# Minibinder variants against a DUF7365 domain-containing protein

Target sequence: MGGSMPESIKAEFLLWLLGTAIPVVSMYVTNKGKIKETEHRMTVLEMKVEQAESKAIHNATRLDGHDEQYRAMYAIVEQVKHLSMTLEEVRQDVKSLAKKE

Starting binder, 81 residues: SREEIYREAMRILEEKMAKVPVPPGPYAELLHREALAIFRRAVEEQRGRSAEDGYDALGRGNDRVFDLAERLQERVLEEAQ

Folding the sequences together gives this model.
Amino acid sequence: MGGSMPESIKAEFLLWLLGTAIPVVSMYVTNKGKIKETEHRMTVLEMKVEQAESKAIHNATRLDGHDEQYRAMYAIVEQVKHLSMTLEEVRQDVKSLAKKE
Amino acid sequence: SREEIYREAMRILEEKMAKVPVPPGPYAELLHREALAIFRRAVEEQRGRSAEDGYDALGRGNDRVFDLAERLQERVLEEAQ
Repeated sequence: MGGSMPESIKAEFLLWLLGTAIPVVSMYVTNKGKIKETEHRMTVLEMKVEQAESKAIHNATRLDGHDEQYRAMYAIVEQVKHLSMTLEEVRQDVKSLAKKE
Repeated sequence: SREEIYREAMRILEEKMAKVPVPPGPYAELLHREALAIFRRAVEEQRGRSAEDGYDALGRGNDRVFDLAERLQERVLEEAQ
């Protein structure tokens, strides 16, 4: 008596998992892995901005070009953030279109 | 049909990208322009490939935008020298 599930359901549940749920879960895991990678890449860009900001704070009197550098670095990060959000919105809209058909 | 879905996807991409705020400055403007080109190619590539193979053309396009952003950050740092 393993006893984790009713015997009458076990075989049908396993076949359902193998035939219908596993492809759906695989697509979900692939998409979720890409989201985590995007967050990691975003974090790397943000760390570089923080490094530039720290250098600027430590020597304000030598910062003739560093404010512009910091702004440019920050603008790149903000733009990537907007672009990534927009791409995700496109994915959602495309997924909705596929569902309707 | 699949062709109609991806035609509409291209229209949605163009519409949403036009609404993305772009801060003034050559790097942000360049990144936006190049990202749009990258995403257009990704939509066309996805149309030609099956999603069931796990191929994610939009994700690959997103990676290329991050690669570009990293290169632009490096250029900003080089100009400070």

The site on the DUF7365 domain-containing protein lay mainly along a helical stretch from Q69 to A98. The binder met it with three helices and the loop after helix 1. All structures and outcomes here came from computer prediction, and none was measured at the bench.

Each design was made from the best design so far and compared with it, and its changes were carried forward only if it came out ahead.

## The ends of the site and the loop

Q73L+V76A was predicted to be harmful. In binder helix 3, Q73 had rested against target L45, K48, M73 and I76, and V76 against target Q69, A72 and M73. The variant could not be placed reliably, so the cost may have come from losing the amide, shrinking the valine, or both.

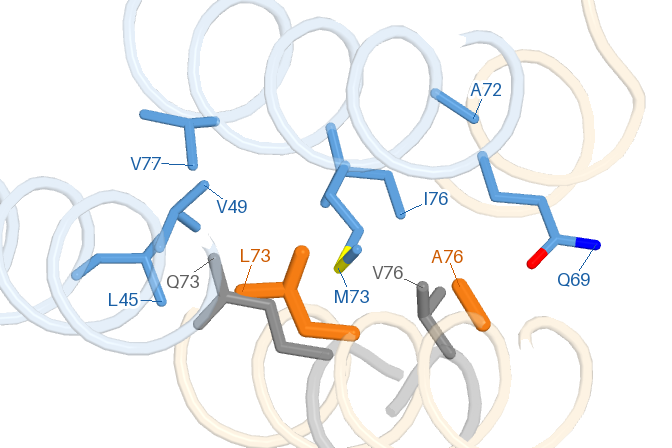
Q73L+V76A near target Q69, M73 and I76, with old side chains gray, new ones orange and target residues blue. The close-ups each come from a single predicted structure, whose polar contacts are dashed; only those that persist from model to model count as bonds in the text.

With K16Y, computed binding went down. The lysine in binder helix 1 had formed salt bridges with target E89 and D93. No dependable pose emerged, but a neutral ring would be a poor substitute for a positive charge beside those acids.

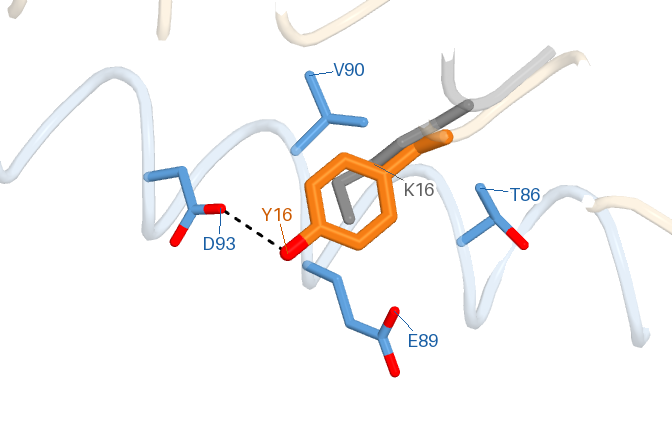
K16Y beside target T86, E89, V90 and D93.

I5K was predicted to be harmless, and was not kept. Near the start of helix 1, lysine touched target L97, A98 and E101 just as isoleucine had, its long carbon chain probably providing similar packing.

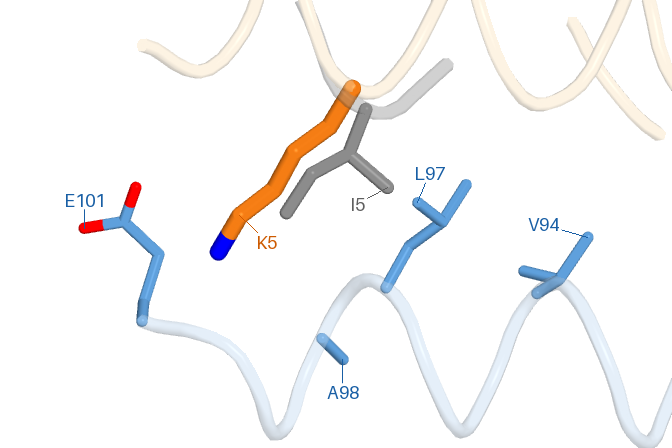
I5K with target V94, L97, A98 and E101.

P21T+V22N left computed binding about level. In the binder loop, T21 traded proline's packing on target H82 for a backbone hydrogen bond, and N22 hydrogen-bonded to target Q79, which valine had only grazed. Losses elsewhere, including the salt bridge from binder D56 to target R91, may have offset these bonds.

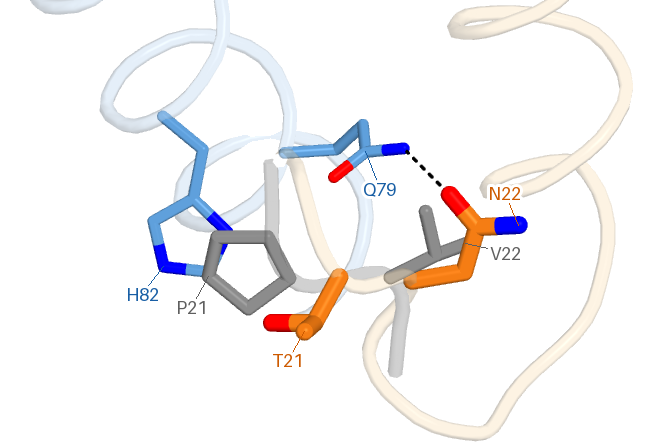
P21T+V22N next to target Q79 and H82.

## The nonpolar faces of the helices

V76E brought a predicted loss. The valine had sat against target Q69, A72 and M73, and the variant had no trustworthy placement. A charged carboxylate probably suited this largely nonpolar patch poorly.

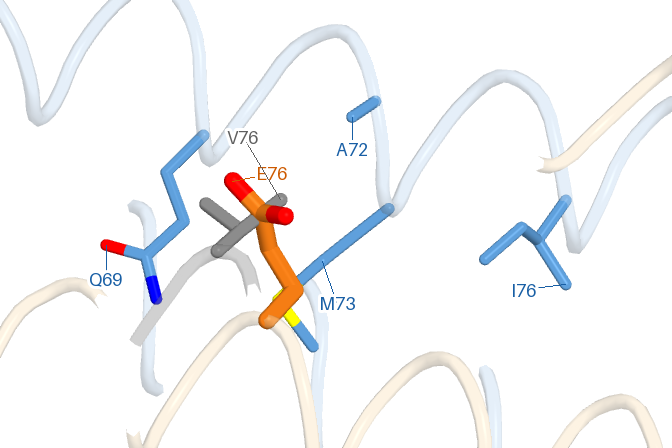
V76E among target Q69, A72, M73 and I76.

Computed binding also fell with S1T+Y27A. The backbone of binder S1 had hydrogen-bonded to target E101, and Y27 in helix 2 had leaned on target I76. Since threonine has the same backbone, the missing ring was the likelier cause, though the changes were not separated and the new pose was uncertain.

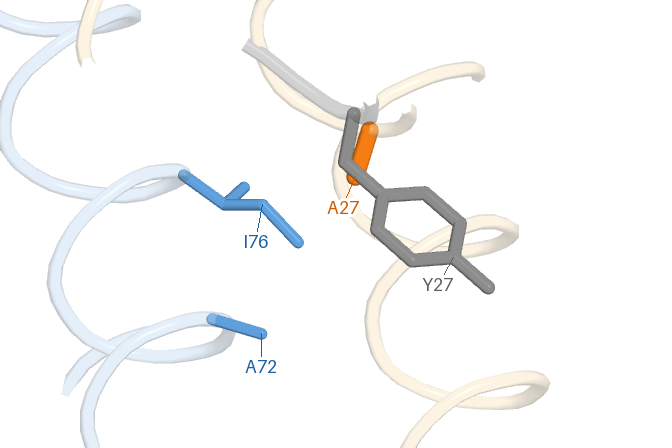
Y27A with target A72 and I76.

A69V+Q73L produced a large predicted loss, with no reliable pose. Binder A69 had lain at the edge of contact with target L45, I76 and V80, a helical turn from binder Q73. Valine may have crowded that space and compounded any cost of replacing the glutamine, but neither change was tried alone.

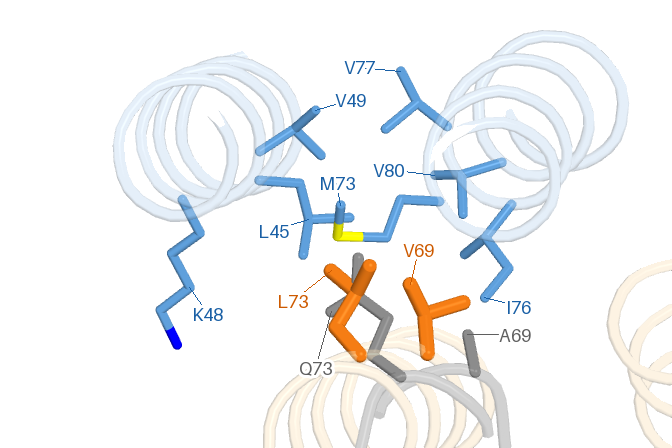
A69V+Q73L amid target L45, K48, M73, I76 and V80.

L13I+V65A was predicted to be harmful. Binder L13 had pressed on target V90, while binder V65 had only brushed target L83. Reshaping one side chain and shortening the other might have loosened the interface or the binder's own core; the pose was too doubtful to tell.

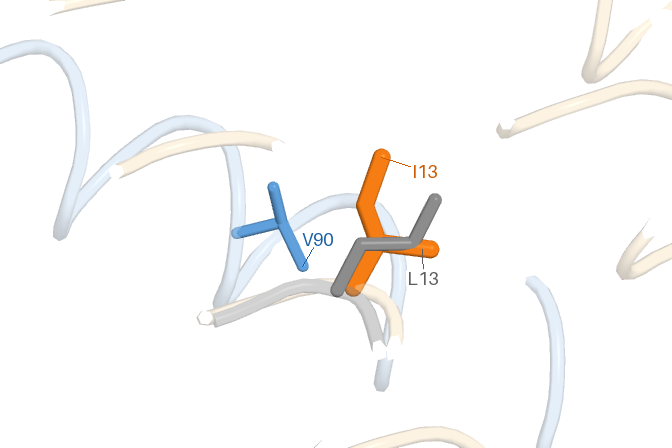
L13I beside target V90, with the variant overlaid on the earlier design's pose.

L31I made little difference to computed binding, so leucine stayed. This helix 2 position kept target I76 and Q79 and exchanged target L83 for V80, apparently an even trade of nonpolar neighbors.

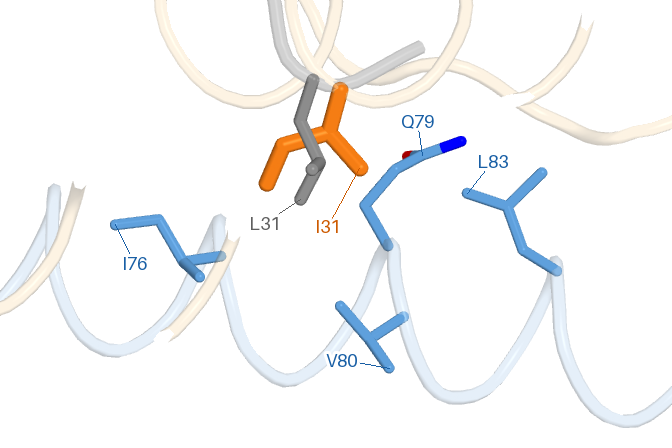
L31I with target I76, Q79, V80 and L83.

L13V+D67Q sent computed binding down. It shortened the side chain facing target V90 and removed the charge that had paired with target R41. Either could have mattered, and there was no credible pose to distinguish them.

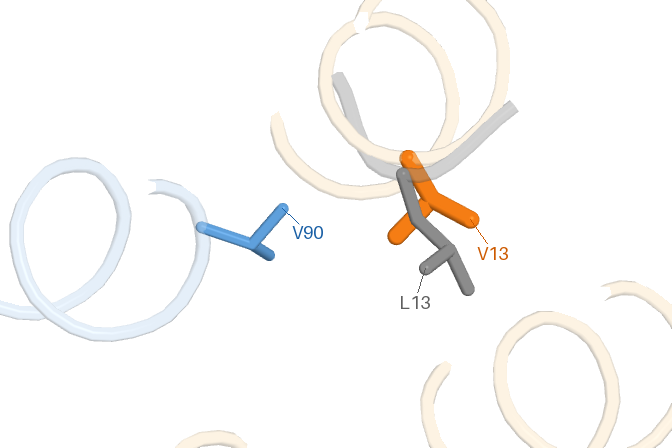
L13V next to target V90.

L13W+V76W was predicted to be very harmful. Bulky rings replaced the aliphatic side chains that had met target V90 and the target's Q69, A72 and M73 patch. Crowding was a plausible cause, although the variant could not be positioned with confidence.

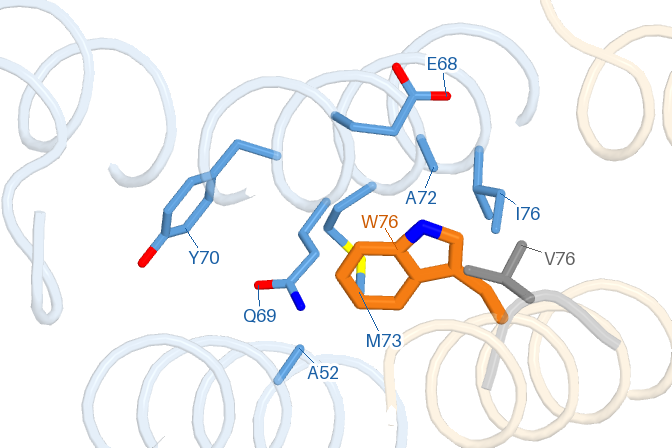
V76W near target Q69, A72, M73 and I76.

## The loop and the middle of the site

With P23Y, computed binding went up, and this became the best design so far. Proline had reached only target A75. Tyrosine lay along target A75, E78, Q79 and H82, with a hydrogen bond to H82 and a backbone hydrogen bond to Q79. A broad ring with a polar tip seemed well matched to this partly polar surface.

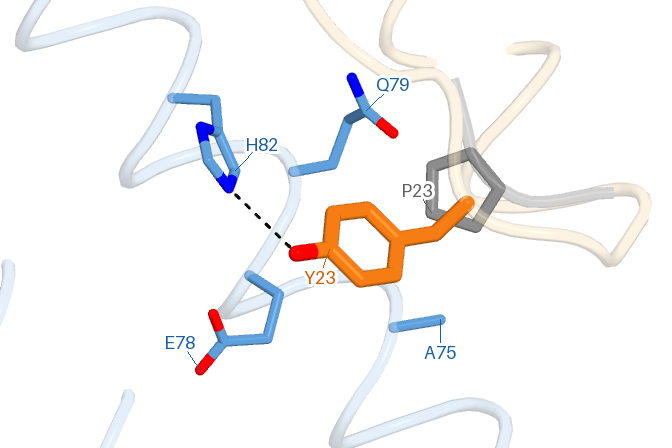
P23Y against target A75, E78, Q79 and H82.

K16R+F66Q gave a further predicted gain, and both changes were carried forward. Arginine kept lysine's salt bridges to target E89 and D93. In helix 3, F66 had contacted target T38, R41, M42, L45, V80 and S84, whereas glutamine simply hydrogen-bonded to S84. Binder D67 and E70 lost their salt bridges to target R41, while binder A69 settled against target V80. A polar partner may have suited target S84, but the contacts did not clearly explain the gain.

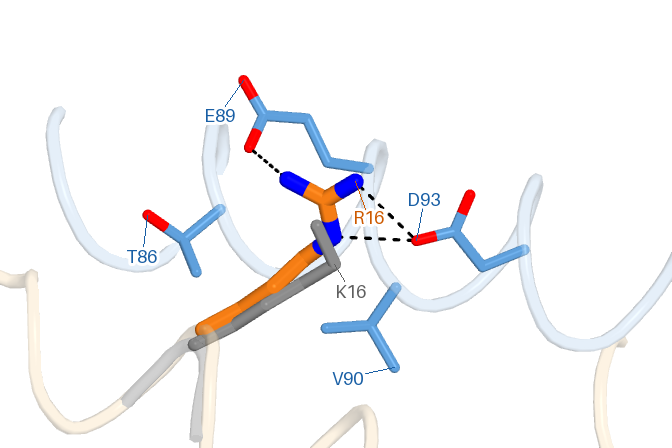
K16R near target E89, V90 and D93, with the old binder overlaid on the new pose.

R16K+G54I was predicted to be helpful and became the best design so far. The restored lysine made the same contacts as arginine. In helix 3, isoleucine packed against target V94, which glycine had scarcely reached. That added nonpolar contact was the more plausible explanation, though G54I was never tried alone.

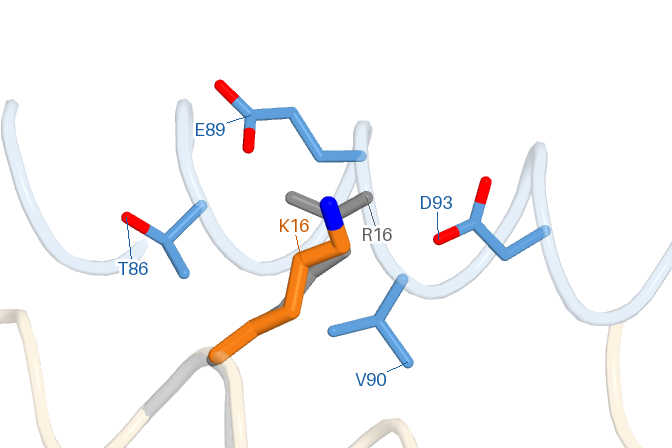
R16K beside target T86, E89, V90 and D93.

V20M+A35S yielded neither a predicted gain nor a loss, and was set aside. Methionine in the loop met target H82, L83 and T86 as valine had, and serine in helix 2 kept alanine's contact with target L83. The unchanged partners were consistent with the level result.

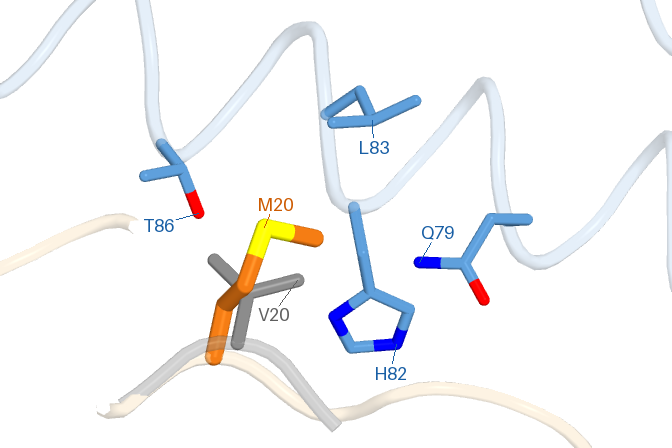
V20M near target H82, L83 and T86, with the old binder overlaid on the new pose.

Y23P+H32Q lowered computed binding. Back as proline, binder position 23 touched only target A75 and lost its hydrogen bonds to target Q79 and H82. Binder Q32 hydrogen-bonded to target Q79, where histidine had packed, but apparently could not make up for the tyrosine.

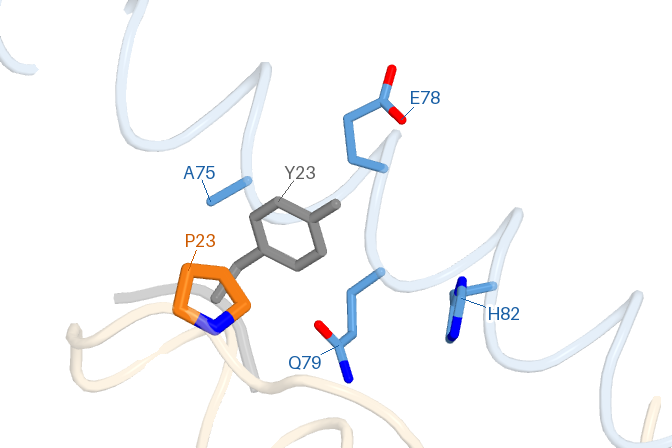
Y23P with target A75, E78, Q79 and H82.

Y23H+A69I came out as a predicted loss. Histidine retained target A75, E78 and the backbone bond to Q79, but no longer packed against Q79 or reached H82. Binder I69 touched target V80, as alanine had. The shorter ring may have been responsible, although extra bulk at position 69 had also featured in an earlier loss.

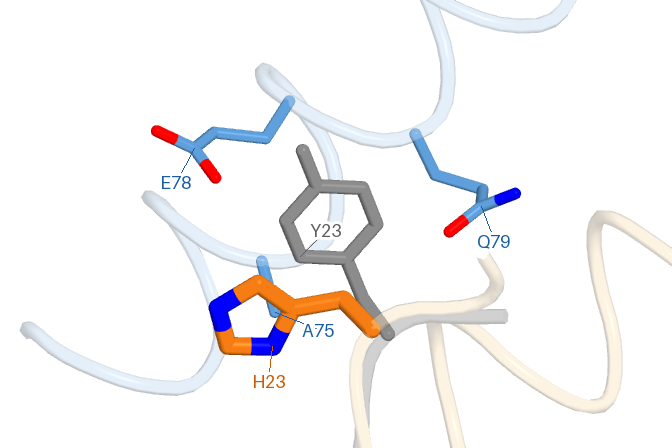
Y23H near target A75, E78 and Q79, with the old binder overlaid on the new pose.

## The start of helix 3

With L58K, computed binding dropped sharply. Leucine had nestled against target L87 and R91; lysine kept both and also reached target V90. The trouble was therefore probably chemical, with a positive charge placed among nonpolar side chains and beside an arginine.

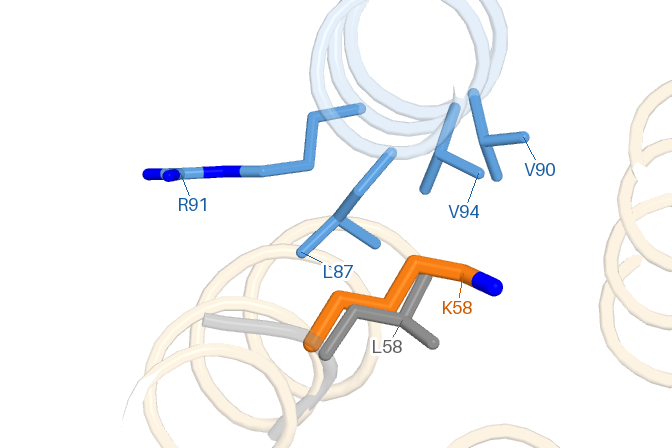
L58K among target L87, V90, R91 and V94, with the old binder overlaid on the new pose.

## The whole interface

The best design overall carried P23Y+G54I+F66Q, a large predicted gain over the start, and its interface was modelled with confidence.

Final sequence: SREEIYREAMRILEEKMAKVPVYPGPYAELLHREALAIFRRAVEEQRGRSAEDIYDALGRGNDRVQDLAERLQERVLEEAQ

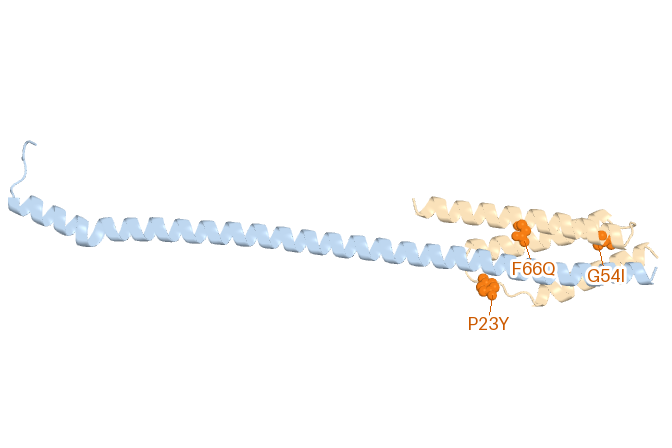
The final complex, with the target pale blue, the binder pale orange and the side chains changed by P23Y+G54I+F66Q as orange spheres.

The predictions favored tyrosine at binder position 23, spanning target A75 to H82, and leucine at 58 against target L87 and R91. They also favored lysine or arginine at 16 for target E89 and D93, and a compact nonpolar residue at 76 for target A72 and M73. With support only from paired changes, they favored isoleucine at 54 against target V94, glutamine at 66 beside target S84, and keeping binder L13, Y27, A69 and Q73.

Binder positions 5, 20, 21, 22, 31 and 35 tolerated the changes tried. The predictions argued most directly against lysine at 58, glutamate at 76 and a neutral ring at 16, and more tentatively against smaller residues at 23 or added bulk at 13, 69 and 76.